The target is a TerB family tellurite resistance protein from Flavobacteriales: MTAKEHLYYGFGQVIYSLSFSDGEIQEEEKRKLEELVTEIAGENNSSVIQVTHIIFQLLDKEQVFTTQEMLADGIKNMKLGDQYFTTDQKELFLRILLEVAEAFPPAVDEELEVVSEYKRAFNY

The starting antibody Fv, with VH and VL each numbered sequentially: VH: DVQLQESGPSLVKPSQTLSLTCSVTGDSKRRQPWSWIRKFPGNRLEYMGYVSYDGNAIYNPSLKSRISITRDTSKNQYYLDLNSVTTEDTATYYCANRNGYYWGQGTLVTVSA VL: DIVLTQSPATLSVTPGNSVSLSCRASQSVYQFLHWYQQKSHESPRLLIKFAKTRVSGIPSRFSGSGSGTDFTLSINSVETEDFGMYFCQQFDLFITTFGGGTKLEIK

Predicted starting complex, target first:
């Protein structure tokens, strides 16, 4: 993967850890997630919209990572793409995390953990 | 479609505990966090805190020693307890979801002897 | 703690004219700033989320701008139902605060 691909793949892992690590997603929920991300990022931000497809790929695979390991690997991958990770994108990604957690609430306090780790890693 | 209603006493004496209930009805997401906010005379708003679905609460540090926000998910009710009140706690109290889309009507609580 | 300073405290306007309300943060809050309207005897109503995003159902005459420390709520062609209080809020899962408010009143 290129550095830019690491950034978006890693973000997909972080969102997966936040709201989707408990398993299967219905087709209606896939569409809801795509619409939400498109509204936030804008229809012309194809790279950010592609993150939803990364999440769907992760859902289709049998995961050997725990939620915490997936989060850590996601943050690591995002750091490998740091040269493409502008201040505006860091803010956009944090907003996406917050709005996804609202639309797809986690079963436990994973929201605070994921957001805290994100903020620590990217200097919020 | 989502409706919030605050209930509880309108008058509380100094040093007592102010206890309020927020009842949530309609097509609400039961897993979302619920907040308490108050408006003082003079129109100043203060965010008091919220409780998450799993029962963890985040409080305004200025209130941390006196405040408790809890929930009963079976009744879809959320509770505010504010201990050791003074006249400075006189305010209109609102419950709301954390993202601010749904608000109750507010209830005025006066603290006086 | 983050302090949000709203100015002016009171803004008098003739309906049909446009206004801008200011919110300044004591440190960067990035785009994580919301705007609320509260009319007399009503609960607050969320107008703008994340500095610039108008909430569904809010008239297009309301718009938000800014990031970092300086934020503006603009109301183009103020209508009579727009009079009331306006608050900015710094939104965070850990620390959240409101500004002191701007009263929008008829001139």
């Amino acid at each position: 993967m290129t550095a830019k691909e690491h950034l978006y793949y890693g973000f997909g892992q972080v969102i997966y850890s936040l709201s989707f690590s408990d398993g299967e997603i219905q087709e209606e929920e896939k569409r809801k997630l795509e619409e939400l991300v498109t509204e936030i990022a804008g229809e012309n931000n194809s790279s950010v919209i592609q993150v939803t497809h990364i999440i769907f790929q992760l859902l289709d695979k049998e995961q050997v990572f725990t939620t915490q390991e997936m989060l850590a690997d996601g943050i690591k991958n995002m750091k490998l793409g740091d040269q493409y990770f502008t201040t505006d994108q860091k803010e956009l990604f944090l907003r996406i995390l917050l709005e996804v957690a609202e639309a797809f609430p986690p079963a436990v306090d994973e929201e605070l953990e994921v957001v805290s780790e994100y903020k620590r890693a990217f200097n919020y | 479609d989502v409706q919030l209603q605050e209930s509880g006493p309108s008058l509380v004496k100094p040093s007592q505990t102010l206890s309020l209930t927020c009842s949530v009805t309609g097509d609400s997401k039961r897993r979302q966090p619920w907040s308490w906010i108050r408006k003082f005379p003079g129109n100043r708003l203060e965010y008091m805190g919220y409780v998450s679905y799993d029962g963890n609460a985040i409080y305004n540090p200025s209130l941390k020693s006196r405040i408790s926000i809890t929930r009963d998910t079976s009744k879809n009710q959320y509770y505010l307890d504010l201990n050791s009140v003074t006249t400075e706690d006189t305010a209109t109290y609102y419950c709301a979801n954390r993202n601010g889309y749904y608000w109750g009507q507010g209830t005025l609580v006066t603290v006086s002897a | 703690d983050i302090v949000l300073t709203q100015s002016p405290a009171t803004l008098s306007v003739t309906p049909g004219n446009s206004v801008s309300l200011s919110c300044r943060a004591s440190q960067s809050v990035y785009q994580f700033l919301h705007w609320y309207q509260q009319k007399s005897h009503e609960s607050p109503r969320l107008l703008i989320k994340f500095a610039k995003t108008r909430v569904s159902g809010i008239p297009s005459r309301f718009s938000g701008s800014g990031s970092g420390t300086d934020f503006t709520l603009s109301i183009n062609s103020v209508e009579t139902e727009d009079f009331g209080m306006y608050f900015c809020q710094q939104f965070d899962l850990f620390i959240t605060t409101f500004g002191g408010g701007t009263k929008l009143e008829i001139k």

All structures and binding outcomes here are computed predictions, and none has been measured.

## Variant 1: CDR-H1 and CDR-H3

Does VH K29N+N99M compromise predicted binding relative to the starting design? No, it improves it, and this variant becomes the parent sequence. VH Lys29 sits near the target's Lys32, so neutral Asn may relieve repulsion. Its hydrogen bond moves from the backbone of target Glu102 to that of Ala103, and it also meets Pro105. VH Met99 rests against Glu102, as Asn did. Either substitution could be responsible.

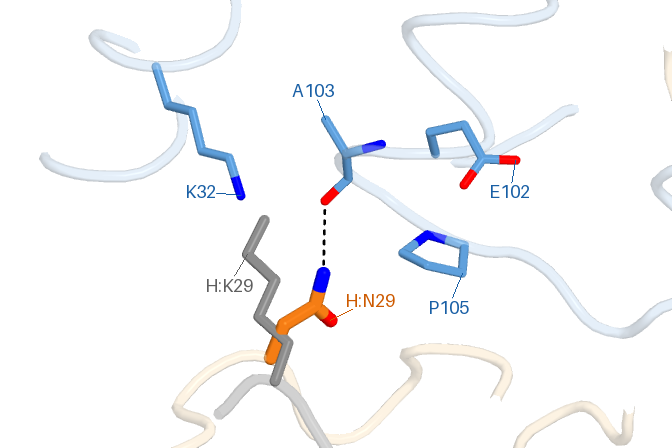
VH K29N near target Lys32, Glu102, Ala103 and Pro105, with the old binder laid onto the new pose, the old side chain gray, the new one orange and target residues blue. Here and below, any dashes link polar atoms that lie close in one sampled model; a bond that most other predictions lack is treated as absent in the text.

## Variant 2: CDR-H2

Does the VH N56K+I58V variant retain less predicted affinity than the parent sequence? No, it holds more, and both substitutions carry forward. VH Lys56 keeps Asn's contact with target Val108 and adds a salt bridge to Asp109, while the smaller VH Val58 only grazes Val108 and Leu112. The charge pairing plausibly helps, although it is not tested alone.

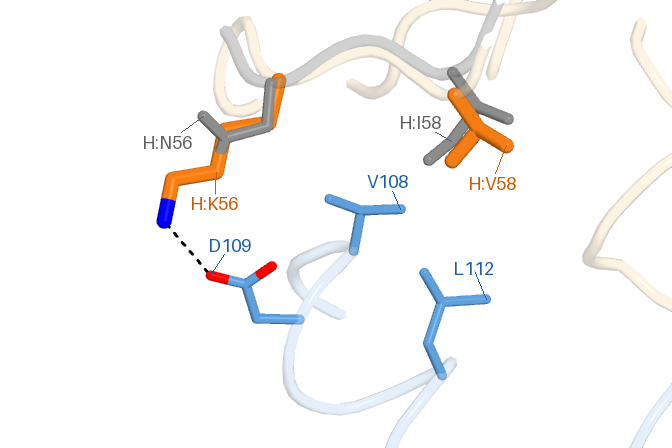
VH N56K+I58V beside target Val108, Asp109 and Leu112.

## Variant 3: CDR-H2 and CDR-L2

What does VH S52Y + VL T53R do to predicted affinity? It lowers it, so the parent sequence stays. VH Tyr52 trades Ser's contact with target Val108 for Glu111 and Leu112, but nearby VH Asp54 loses its hold on Ala107 and Val108. VL Arg53 gains a salt bridge to target Glu39, yet places positive charge beside Arg95, which Thr had hydrogen-bonded. Crowding or repulsion may outweigh the new contacts.

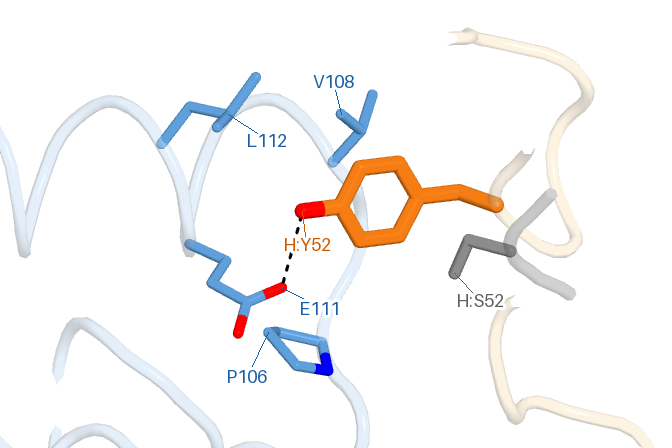
VH S52Y with target Pro106, Val108, Glu111 and Leu112.

## Variant 4: CDR-H2 and CDR-L2

Is VH D54E + VL T53F predicted to outperform the parent sequence? No, it underperforms badly and is dropped. In the parent, VH Asp54 hydrogen-bonds to the target's Val108 backbone, and VL Thr53 to Arg95. Both replacements are larger and may fit poorly, but the variant has no reliable docked position from which to judge.

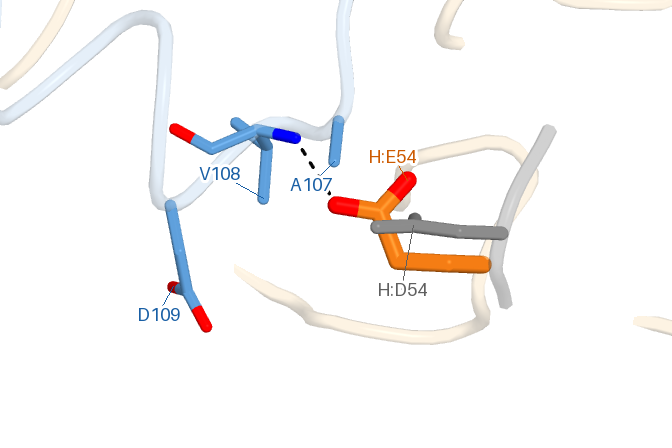
VH D54E near target Ala107, Val108 and Asp109.

## Variant 5: CDR-L3

What is the expected outcome of VL D92F+F94K? Probably diminished binding, so neither is kept. VL Phe92 lies against target Lys119 and Tyr124 but cannot form Asp's salt bridge to Lys119. VL Lys94 finds no lasting partner, whereas Phe covered target Leu112. Losing a charge pair and a hydrophobic contact together could explain the decline.

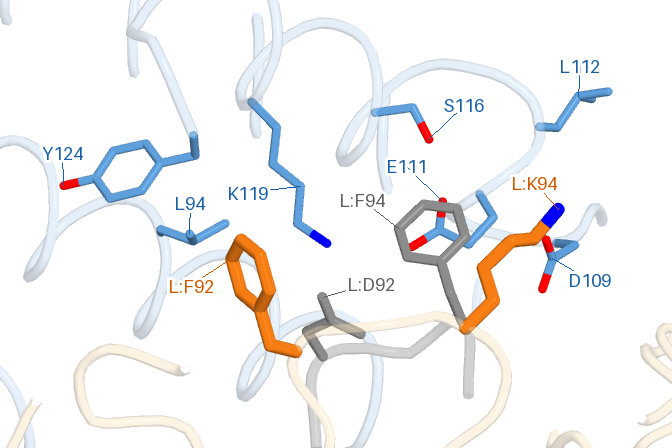
VL D92F+F94K with target Leu94, Glu111, Leu112, Lys119 and Tyr124.

## Variant 6: CDR-L1 and CDR-L3

Does VL Q31N+L93F compromise predicted binding? No, it is an improvement and becomes the parent sequence. VL Leu93 contacts Leu98, Glu111 and Val115 on the target's helices, and Phe extends that reach to Leu94, Leu97, Ala101 and Lys119. VL Asn31 gives up Gln's contact with Arg95 and merely brushes Glu91. Fuller coverage of this largely nonpolar surface may account for the gain.

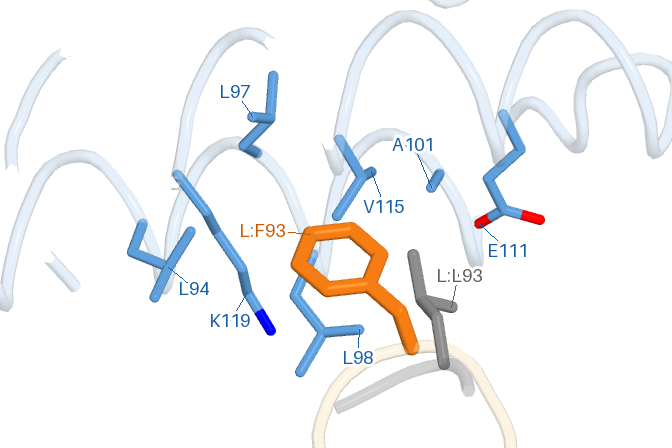
VL L93F among target Leu94, Leu97, Leu98, Ala101, Glu111, Val115 and Lys119.

## Variant 7: All three VL loops

Does VL F32V+T53V+F93P retain less predicted affinity than the parent sequence? No, it holds more, and all three carry forward. VL Val32 contacts target Leu94 and Leu98, where Phe met Leu94 and Arg95. VL Val53 replaces a hydrogen bond to Arg95 with packing, and VL Pro93 keeps only Leu98, Glu111 and Val115. Meanwhile, VL Tyr30 reaches Leu94 and VL Asn31 bonds to the Glu91 backbone. Smaller side chains may let the loops settle more snugly.

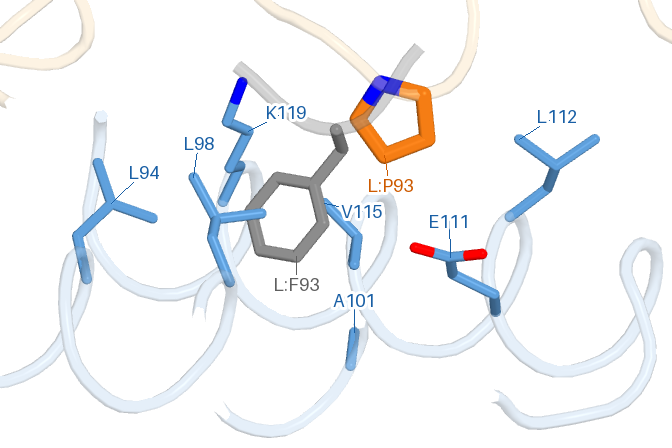
VL F93P near target Leu94, Leu98, Glu111 and Val115.

## Variant 8: CDR-H1 and CDR-H2

What does VH P33R+K56N do to predicted affinity? Nothing meaningful, and the parent sequence stands. VH Arg33 keeps Pro's contact with target Pro105 and adds salt bridges to Glu102 and Glu111. However, VH Asn56 loses the bridge to Asp109, and VL Phe94 leaves Leu112 and Ser116. Gains and losses may cancel.

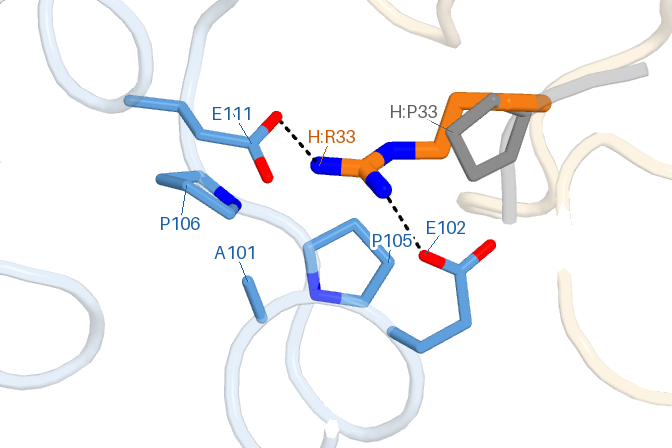
VH P33R with target Glu102, Pro105 and Glu111.

## Variant 9: CDR-H1, CDR-H2 and the VL framework

Is VH P33E+K56G + VL K49L expected to outperform the parent sequence? No, it falls far short and is discarded, with no dependable binding mode. Removing VH Lys56 and VL Lys49 forfeits salt bridges to target Asp109 and Glu99. VH Glu33 would also bring negative charge near Glu102 and Glu111. Together, these changes probably clash with an acidic surface.

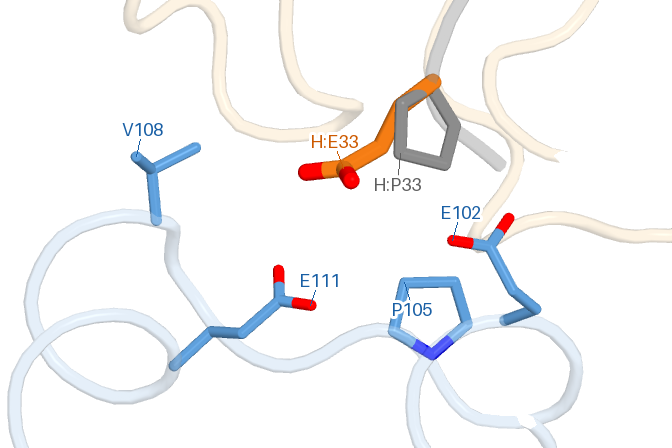
VH P33E near target Glu102, Pro105, Val108 and Glu111, with the variant laid onto the earlier design's pose.

## Variant 10: CDR-H1 and CDR-L1

What is the expected outcome of VH P33Y + VL N31Y? Probably weaker binding, so the parent sequence remains. VH Tyr33 still meets target Pro105 and adds hydrogen bonds to Glu111 and the Pro106 backbone, but VH Tyr53 and Asp54 lose their bonds to the target backbone. VL Tyr31 touches target Glu91 without Asn's hydrogen bond. The rings may displace well-placed neighbors.

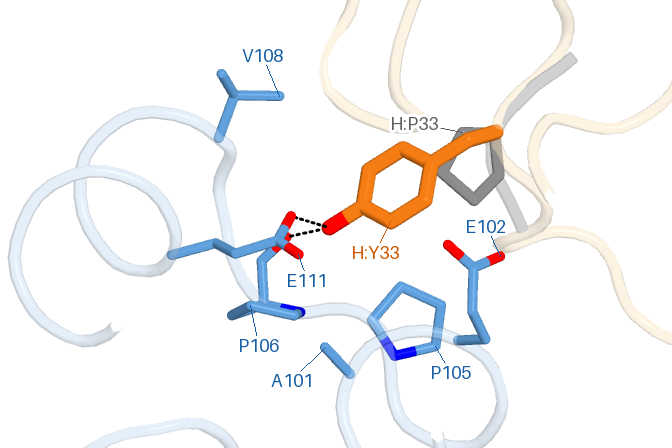
VH P33Y with target Pro105, Pro106 and Glu111.

## Variant 11: CDR-H3 and CDR-L2

Does VH R98Y + VL V53Q compromise predicted binding? Yes, severely, and it is dropped. VH Arg98 forms salt bridges with target Glu102 and Glu111, whereas Tyr only skims Leu112. VH contacts with the target's Pro105–Ala107 loop also fall away. VL Gln53 keeps Val's contact with Arg95 and adds a hydrogen bond, so losing the arginine seems the likelier cause.

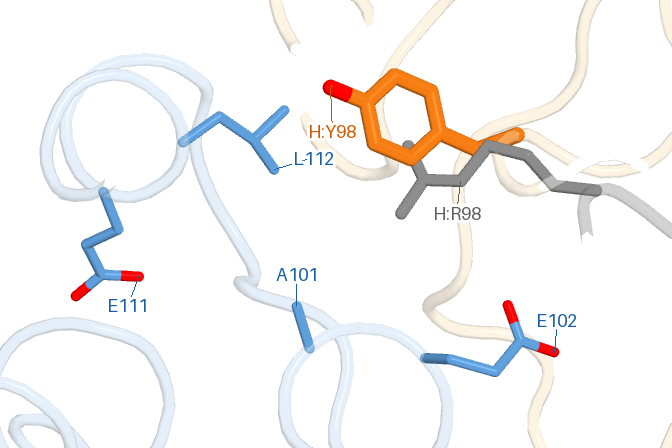
VH R98Y near target Glu102, Glu111 and Leu112.

## Variant 12: CDR-H1 and CDR-H2

Does VH Q32H+K56N retain less predicted affinity than the parent sequence? No, it retains about the same and is not adopted. VH Gln32 hardly reaches target Pro105, and His makes no consistent contact. VH Asn56 again keeps Val108 but loses Asp109, suggesting that this salt bridge is dispensable here.

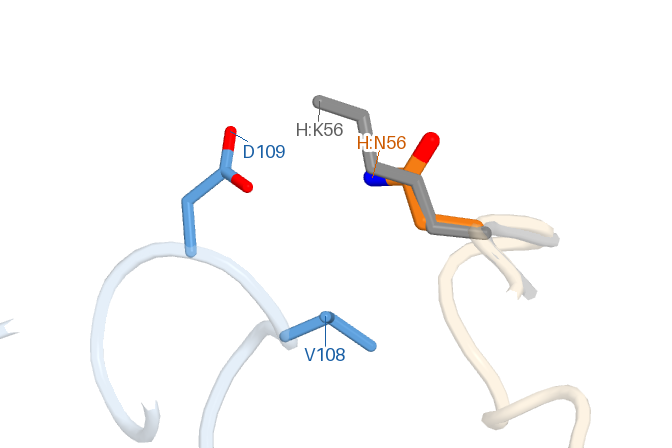
VH K56N beside target Val108 and Asp109.

## Variant 13: CDR-H1, CDR-L2 and CDR-L3

What does VH R31K + VL F50R+F94D do to predicted affinity? It lowers it sharply, and the parent sequence stays. In the parent, VH Arg31 bonds to the target's Pro105 backbone, VL Phe50 covers Arg95, Leu98 and Glu99, and VL Phe94 covers Leu112 and Ser116. Charged groups probably suit the leucine contacts poorly, but no trustworthy complex emerges to confirm this.

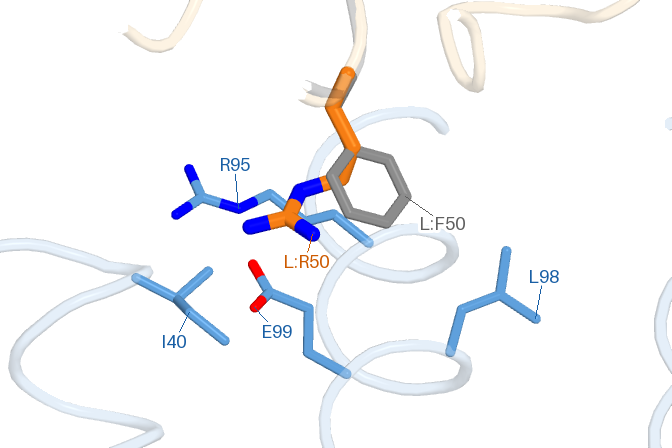
VL F50R near target Arg95, Leu98 and Glu99, with the variant laid onto the earlier design's pose.

## Variant 14: CDR-H1 and CDR-H2

Is VH R31L+Y50E predicted to outperform the parent sequence? No, it underperforms and is set aside. VH Leu31 cannot reproduce Arg's hydrogen bond to the target's Pro105 backbone, and VH Glu50 loses Tyr's light touch on Val108 and Leu112. VH Tyr53 also slips from Pro106 and Ala107, suggesting a looser grip on that loop.

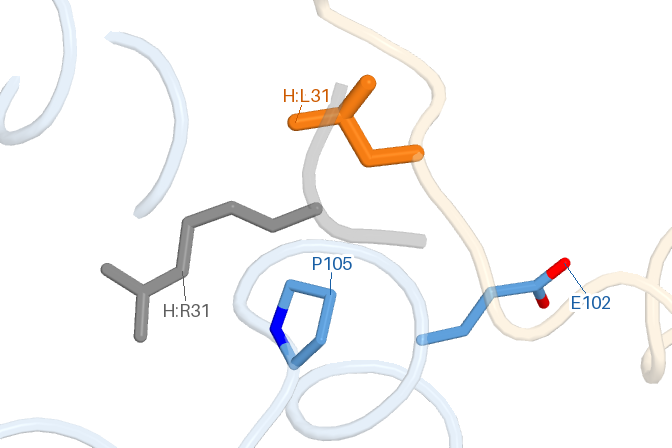
VH R31L near target Glu102 and Pro105, with the old binder laid onto the new pose.

## Variant 15: CDR-H3 and CDR-L3

What is the expected outcome of VH Y101R + VL P93E? Probably unchanged binding, so the parent sequence is retained. VH Tyr101 scarcely meets target Glu99, and Arg finds no steady partner. VL Glu93 exchanges Pro's packing against Leu98, Glu111 and Val115 for faint contact with Leu112 and Val115. The contacts do not explain why this is tolerated.

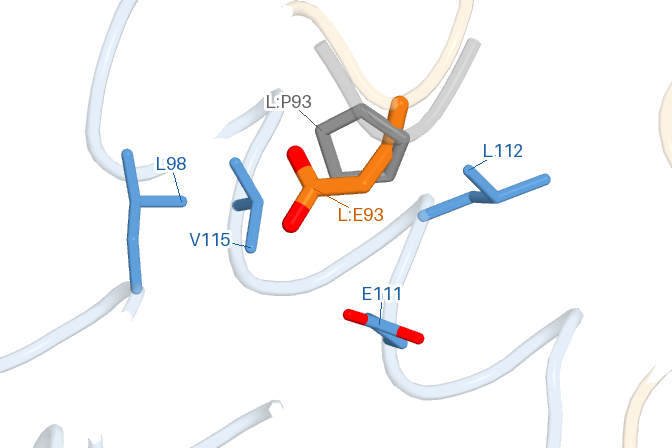
VL P93E with target Leu98, Glu111, Leu112 and Val115.

## The resulting design

Variant 7 is the best overall, with a confidently modelled interface and far better predicted binding than the start. It carries VH K29N+N56K+I58V+N99M and VL Q31N+F32V+T53V+L93P.

Its sequence is: VH: DVQLQESGPSLVKPSQTLSLTCSVTGDSNRRQPWSWIRKFPGNRLEYMGYVSYDGKAVYNPSLKSRISITRDTSKNQYYLDLNSVTTEDTATYYCANRMGYYWGQGTLVTVSA VL: DIVLTQSPATLSVTPGNSVSLSCRASQSVYNVLHWYQQKSHESPRLLIKFAKVRVSGIPSRFSGSGSGTDFTLSINSVETEDFGMYFCQQFDPFITTFGGGTKLEIK

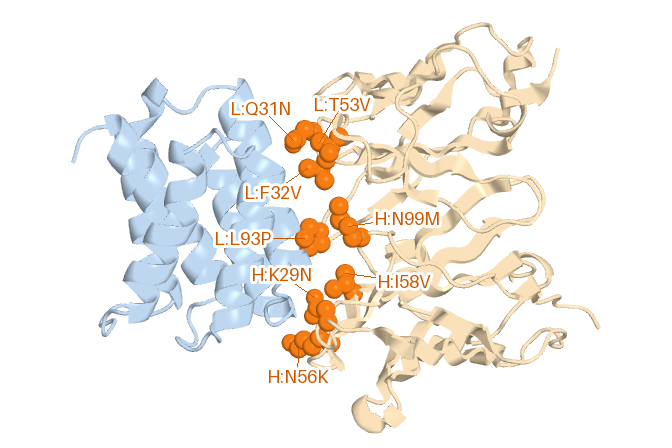
The whole final complex, with the target pale blue, the binder pale orange and side chains that differ from the start as orange spheres.

## What this target wants

Since substitutions come in groups, preferences at single positions are inferences. On the VH side, the predictions favor Arg98 between the target's Glu102 and Glu111, and a neutral residue at VH 29 near target Lys32. They also favor VH Arg31, Tyr53 and Asp54 hydrogen-bonding to the target backbone from Pro105 to Val108. VH 56 accepts Lys or Asn.

On the VL side, they favor Phe50, Phe94 and a compact Val32 over the target's exposed leucines, with Asn31 at target Glu91 and a small side chain at VL 53 beside Arg95. VL Lys49 and Asp92 supply opposite charges for target Glu99 and Lys119. VL 93 is permissive, with Pro in the best design.

The predictions disfavor acid at VH 33, charges replacing the VL phenylalanines, and bulky additions that gain contacts while disturbing the hydrogen bonds to the target's loop.